# A minibinder against a Lactococcus DUF2577 family protein

Target sequence: MMKARGGSEQDYSDEVLGTVLSVSPLQIWIDAKQILTEDFLELSALVQENKIHVSLPVSSGGKAEGEITLWRGLQDGDTVRMLRVQKGQRFIVLERT

Starting binder sequence: SMAEYMAVYEAILRKVNGDNTLVLNVEEWEEMAERLREFLKRNPEATQFQELLDIIEKALRLQ

This is the structural model for those sequences.
């Protein structure tokens, strides 16, 4: 059924799956043989690298320290779930699949 | 699993301050260490969490 949702696709966001071709520059291939570049992409926090500092004081007055990558960023070959919005002008990259 | 990963990830983020620094008191260190050990038993490949656990265990030994 071509219009089961009862409106134009532009009135609803929809899911688009993509495959990361490169990360610098960011390029994501989608099933329609389109390659999306950064101008079309907006990354959620779940697909961005998150590094934190750890600095725990110890009784001697020093510190137990390190830097931890809590969440890795996108890599070539990752598949992602995206939300197509703004009549296909923007894609929000939600998460890896 | 991703659900297990997200649960640990969110627990850590609740203790990260505005300078992107993990801040824990000693009781929280022990609780976090236990949580990380349980996760790592099922997900030993998550090396970043092993690294965090190593830092916390070092801090606990130096108390």
């Amino acid at each position: 059924m071509m219009k089961a949702r009862g409106g134009s696709e532009q009135d609803y966001s929809d899911e688009v799956l993509g495959t990361v071709l490169s990360v610098s520059p960011l390029q994501i291939w989608i099933d329609a043989k389109q390659i999306l570049t950064e101008d079309f992409l907006e990354l959620s926090a779940l697909v961005q690298e998150n590094k934190i500092h750890v600095s725990l004081p110890v009784s001697s007055g020093g510190k137990a320290e390190g830097e931890i990558t809590l969440w890795r960023g996108l890599q070539d070959g990752d598949t992602v779930r995206m939300l197509r919005v703004q009549k296909g002008q923007r894609f929000i990259v939600l998460e890896r699949t | 699993s991703m659900a297990e990963y997200m649960a640990v990830y969110e627990a850590i983020l609740r203790k990260v301050n505005g300078d992107n620094t993990l801040v824990l008191n000693v009781e929280e260190w022990e609780e976090m260490a236990e949580r990380l050990r349980e996760f790592l038993k099922r997900n030993p490949e998550a090396t970043q969490f092993q690294e965090l656990l190593d830092i916390i265990e070092k801090a606990l030994r130096l108390q």

The site on this DUF2577 family protein centred on two stretches of strand, N50 to V58 and A64 to W71, which offered both backbone hydrogen bonds and nonpolar side chains. The 63-residue binder paired a short strand with target H53, set its first helix against target L70 and W71, and laid its third helix across target V54, L56 and I68.

All structures and effects on binding described here were computed, and are plausible estimates rather than measurements. Each mutant was made from, and compared with, the best design up to that point, called the working design.

## The helices across the target's strands

The first mutant was N20M+I55K+A59M. Binder N20 had touched target I52 and hydrogen-bonded to the K51 and H53 backbone, while binder I55 lay on target V54, A64 to G66 and I68, and binder A59 on target L56. The predicted call was far worse. No reliable pose emerged, perhaps because lysine brought a charge onto a largely nonpolar patch.

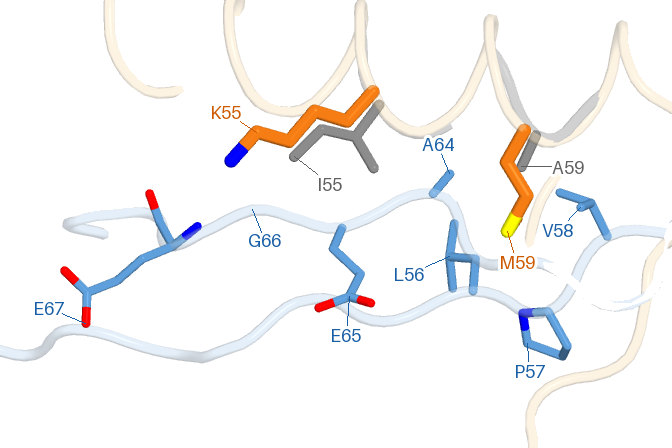
I55K+A59M overlaid on the earlier pose near target L56 and A64 to E67, with old side chains gray, new ones orange and target residues blue. Only one of the repeated predictions is pictured each time, with dashes for its possible hydrogen bonds; the discussion ignores those that don't recur across predictions.

Consider I12M+I56V, which replaced isoleucines resting on target L70 and L56, respectively. It greatly worsened predicted binding. Methionine still reached target L70, but valine, one carbon shorter than isoleucine, made no lasting contact and may have left a gap.

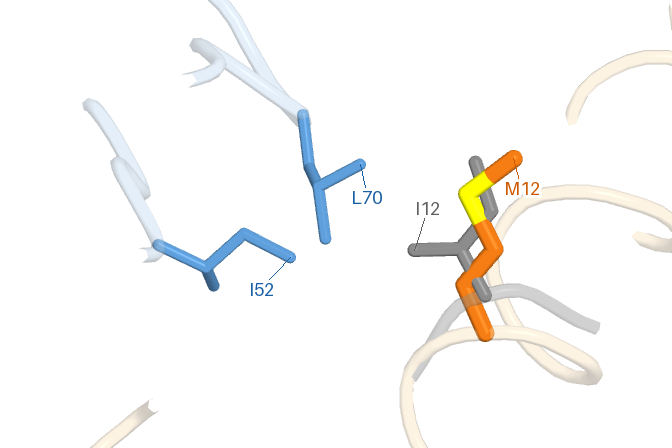
I12M beside target I52 and L70.

E51K+Q63R replaced a glutamate that grazed target E67 and I68 and a glutamine hydrogen-bonded to target P57 and S59. It pushed modelled binding essentially nowhere and was not kept. The lysine bonded to the target's E67 backbone and met I68, but the arginine only brushed target S59, and binder I55 left target I68. Gains and losses may have cancelled.

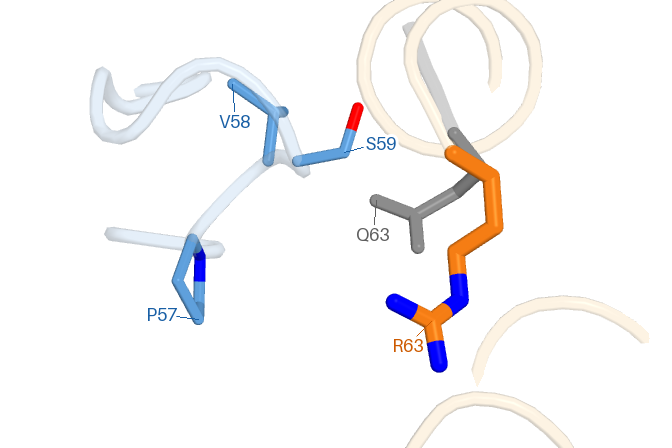
Q63R beside target P57, V58 and S59.

N20R+L24G+I55E changed the asparagine beside target K51 to H53, a loop leucine with no steady partner, and the isoleucine over target V54. Predicted affinity decreased sharply, and the binder could not be placed with confidence. Burying glutamate is costly, and glycine may also have loosened the loop.

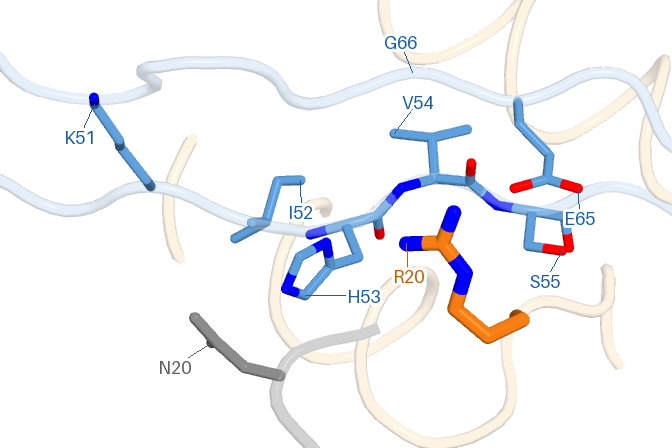
N20R overlaid on the earlier pose near target K51, I52 and H53.

## The L70 and W71 patch and its surroundings

Y9W+L13N+L62N altered both ends of the interface. The tyrosine had hydrogen-bonded to target N50 and covered L70 and W71, binder L13 had grazed target N50 and L70, and binder L62 had met target V58 and S59. The modelled interaction suffered badly, leaving no dependable pose. A larger ring or the loss of two nonpolar leucines could have been responsible.

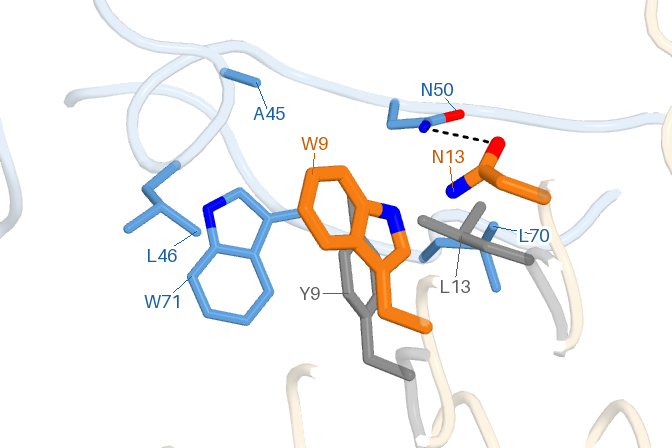
Y9W+L13N near target N50, L70 and W71.

M6R+Y9Q+N20G replaced a methionine on target W71, the same tyrosine, and the asparagine beside target K51 and I52. Predicted affinity improved, and this became the working design. Binder R6 formed a salt bridge with target E95. Binder Q9 lay against target W71 and bonded to the L70 backbone, contacts that binder Y5 gave up. Glycine kept the pairing with target H53, which needs no side chain. The new polar contacts may have helped, as may glycine's backbone freedom.

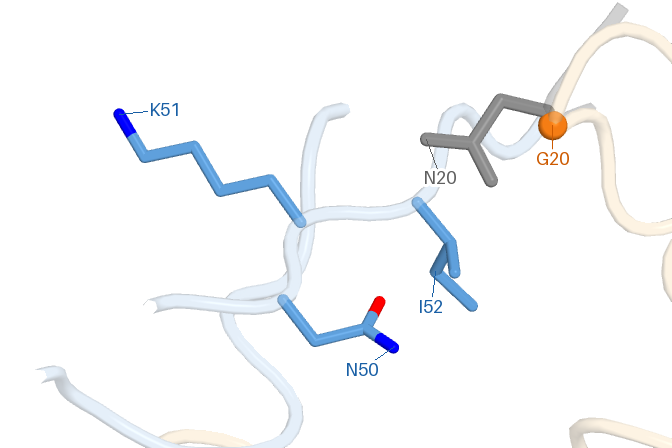
N20G beside target N50, K51 and I52.

In T21I+L52F+I55T, the old threonine had touched target H53, the leucine target V54 and I68, and the isoleucine target V54 and A64 to G66. The computed call was far worse, with no trustworthy pose. Enlarging one side chain while making its neighbour smaller and polar plausibly spoiled their joint fit.

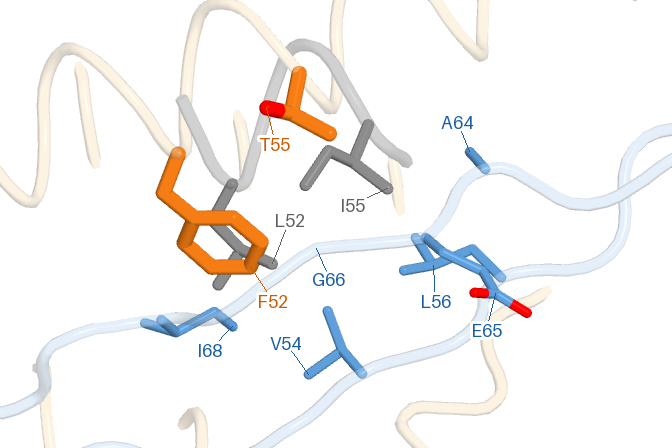
L52F+I55T near target V54, G66 and I68.

Consider next G20S+I55E+Q63L, at residues that had met target H53, the V54 patch, and P57 and S59, respectively. It severely worsened expected binding. No convincing complex formed, and charge at binder position 55 was again a suspect, as was the loss of glutamine's hydrogen-bonding amide.

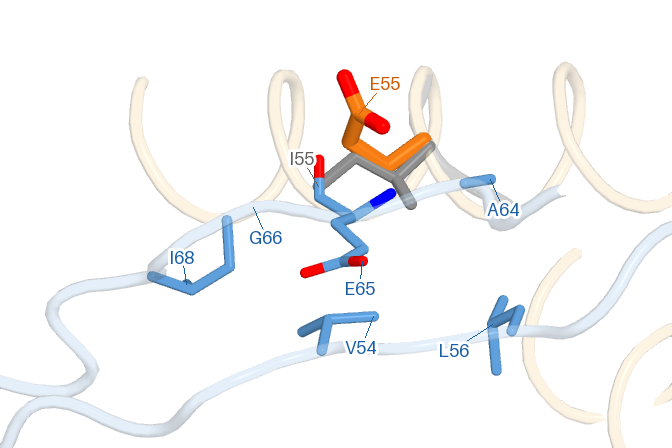
I55E overlaid on the earlier pose near target V54 and A64 to G66.

L13Q+W29M+E51V replaced a leucine on target L70 and W71, a tryptophan on target L56 and P57, and the glutamate skimming target E67 and I68. It pushed predicted binding upward and became the working design. Binder Q13 hydrogen-bonded to target N50 while still touching L70, the methionine retained target P57, and the valine settled on target I68. Binder Q9 also gained packing against target L70, binder L22 paired with the target's S55 backbone, and binder L24 reached target L56. Longer strand pairing and better matched side chains probably shared the credit.

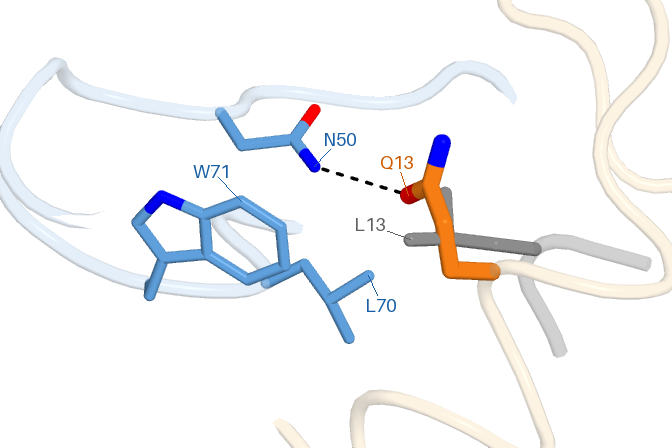
L13Q beside target N50, L70 and W71.

Q9E+I12D+I55P changed two residues on target L70 and the isoleucine over target V54. Computed affinity decreased steeply, and the pose was uncertain. Two carboxylates were probably ill suited to a nonpolar patch, and proline tends to break helices.

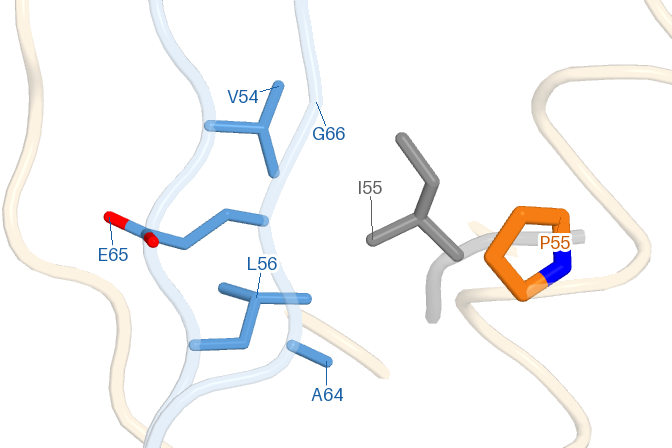
I55P overlaid on the earlier pose near target V54, L56 and A64.

## The paired strand and the first helix

V16A+L22F altered two residues touching target I52, of which the leucine also covered target V54 and paired with H53 and S55. The predicted interaction suffered. Phenylalanine preserved the leucine's contacts, but alanine had no steady partner, and binder T21 lost target H53. Thinner packing along the strand was a likely cause.

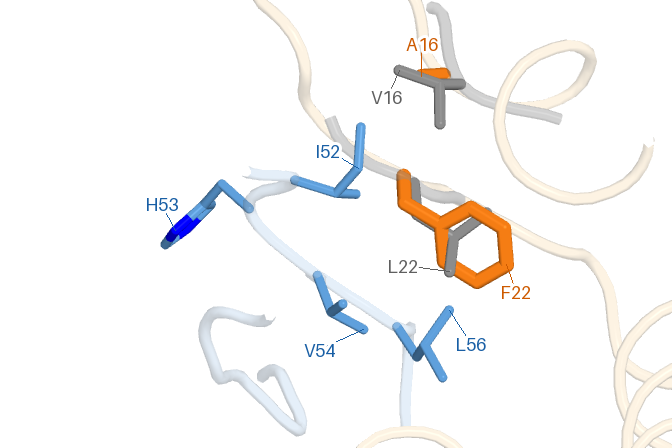
V16A+L22F beside target I52, H53 and V54.

R6I+Q9L+G20N replaced the arginine that bridged to target E95 near the like-charged R81, the glutamine on target L70 and W71, and the glycine paired with target H53. Modelled affinity declined from that of the working design. Asparagine regained its original contacts, but isoleucine found no partner, and leucine packed without bonding to the target's L70 backbone. Binder Q13 also lost target N50, and binder I55 lost target V54 and E65. These losses apparently outweighed the recovery.

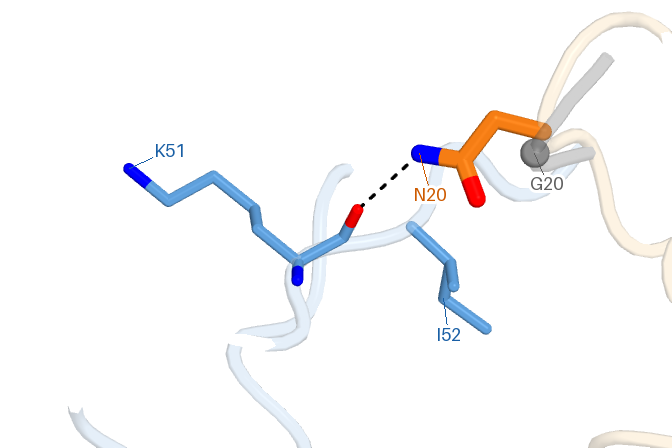
G20N beside target K51 and I52.

Q9F+Q13Y+G20T exchanged the glutamines bonded to target L70 and N50, along with the glycine opposite target H53. The predicted call was far worse. Both rings lay on target L70, phenylalanine also reached target L46 and W71, and threonine kept the strand pairing. Binder Q48 gained target T69 as binder F49 lost target L70. Both glutamine hydrogen bonds were gone, suggesting that aromatic packing was a poor substitute.

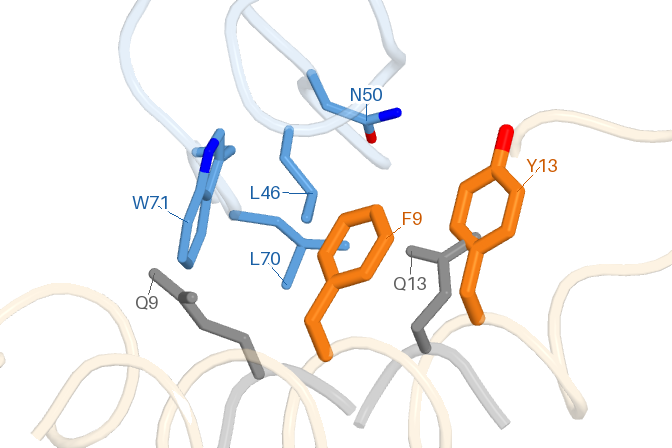
Q9F+Q13Y among target L46, N50, L70 and W71.

## The nonpolar centre and the rim

Consider I12L+L62Q, where the isoleucine had rested on target L70, and the leucine on target V58 with its backbone bonded to target S59. It greatly worsened computed binding. Both new residues kept those contacts, although binder I55 slipped off target V54. The contacts did not readily explain so large a drop.

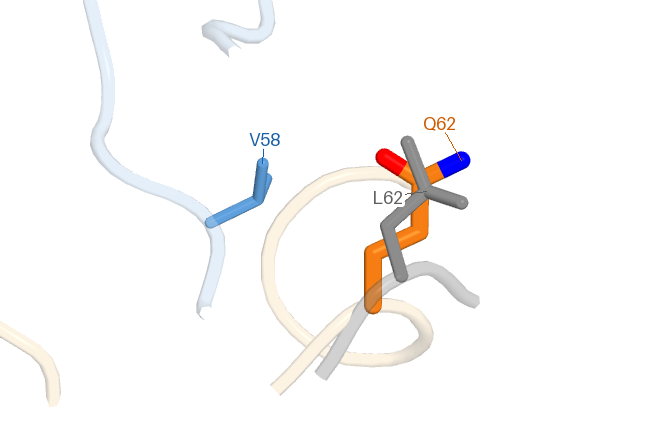
L62Q beside target V58.

G20V+L22I+F49I changed two residues paired with target H53 and a phenylalanine on target L70. It pushed predicted binding far downward, and no secure pose remained. All three new side chains branch next to the backbone, so shape may have mattered more than nonpolar character.

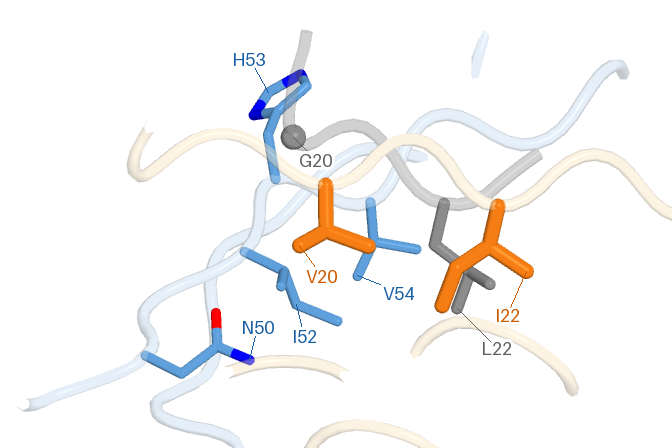
G20V+L22I overlaid on the earlier pose near target I52, H53 and V54.

R6Q+V16Y+Q48M replaced the partners of target E95 and I52 and a glutamine that skimmed target I68 to L70. Expected affinity decreased greatly. Without a credible pose the cause was unclear, though glutamine could not form the salt bridge and tyrosine may have been too bulky.

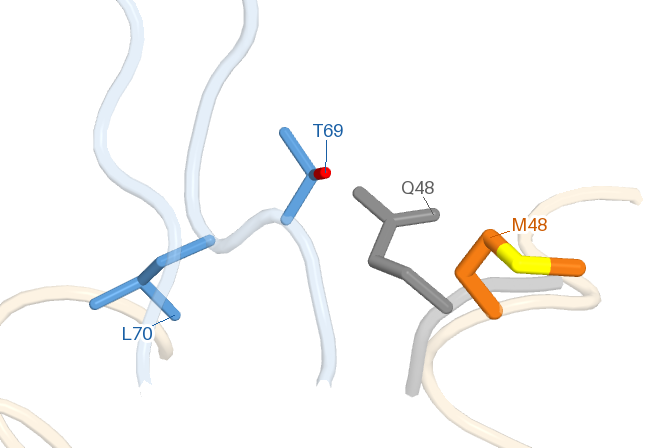
Q48M overlaid on the earlier pose near target T69 and L70.

Q9M+A59L+Q63L replaced glutamines bonded to the target backbone at L70 and P57, and an alanine against target L56. The modelled interaction suffered heavily, with no well-defined placement. Neither side-chain hydrogen bond could survive, and leucine may have crowded a space suited to alanine.

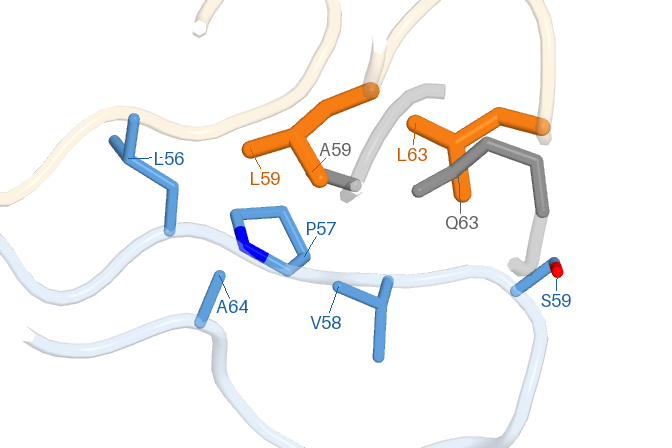
A59L+Q63L near target L56, P57 and S59.

Y5E+V23T changed a tyrosine that no longer had a steady contact and a valine that brushed target S55 and L56. Predicted affinity improved over the working design, and both replacements were kept. Glutamate made no lasting contact and threonine stayed marginal, but binder M2 reached target T97 and binder Q13 gained target W71. Any benefit was probably indirect.

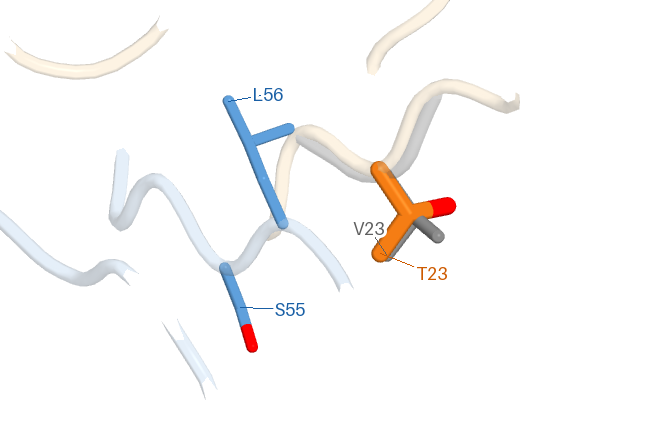
V23T beside target S55 and L56.

## What the target wanted from a binder

The best design carried Y5E+M6R+Y9Q+L13Q+N20G+V23T+W29M+E51V. It was predicted to bind far better than the starting design, and its interface was modelled with confidence.

Its sequence: SMAEERAVQEAIQRKVNGDGTLTLNVEEMEEMAERLREFLKRNPEATQFQVLLDIIEKALRLQ

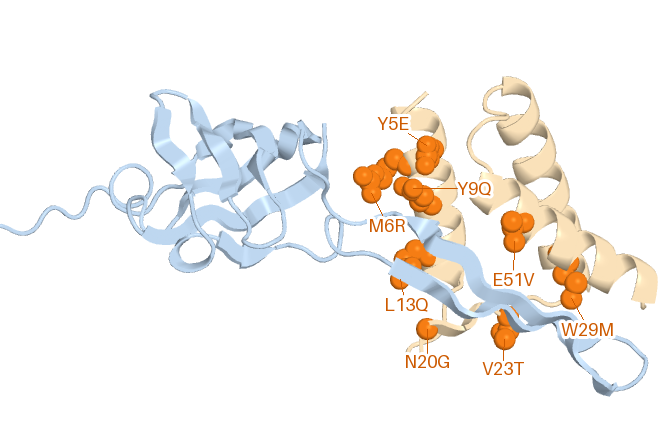
The whole final complex, with the target pale blue, the binder pale orange and side chains that differ from the start as orange spheres.

The predictions favored backbone pairing from binder G20 and L22 to target H53 and S55, surrounded by closely fitted nonpolar side chains. Binder I12 and F49 covered target L70, binder V16 and L22 covered target I52, binder V51, L52 and I55 shared target V54 and I68, and binder L24, I56 and A59 met target L56. Binder L62 extended this surface to target V58. At the edges, the predictions favored glutamines at binder positions 9, 13 and 63, hydrogen-bonded to target L70, N50 and P57.

They disfavored mutants with charge, threonine or proline at binder position 55, shorter side chains at 16 or 56, added bulk at 16, 52 or 59, or nonpolar groups in place of the edge glutamines. Because every mutant combined replacements, these preferences remained inferences about individual positions.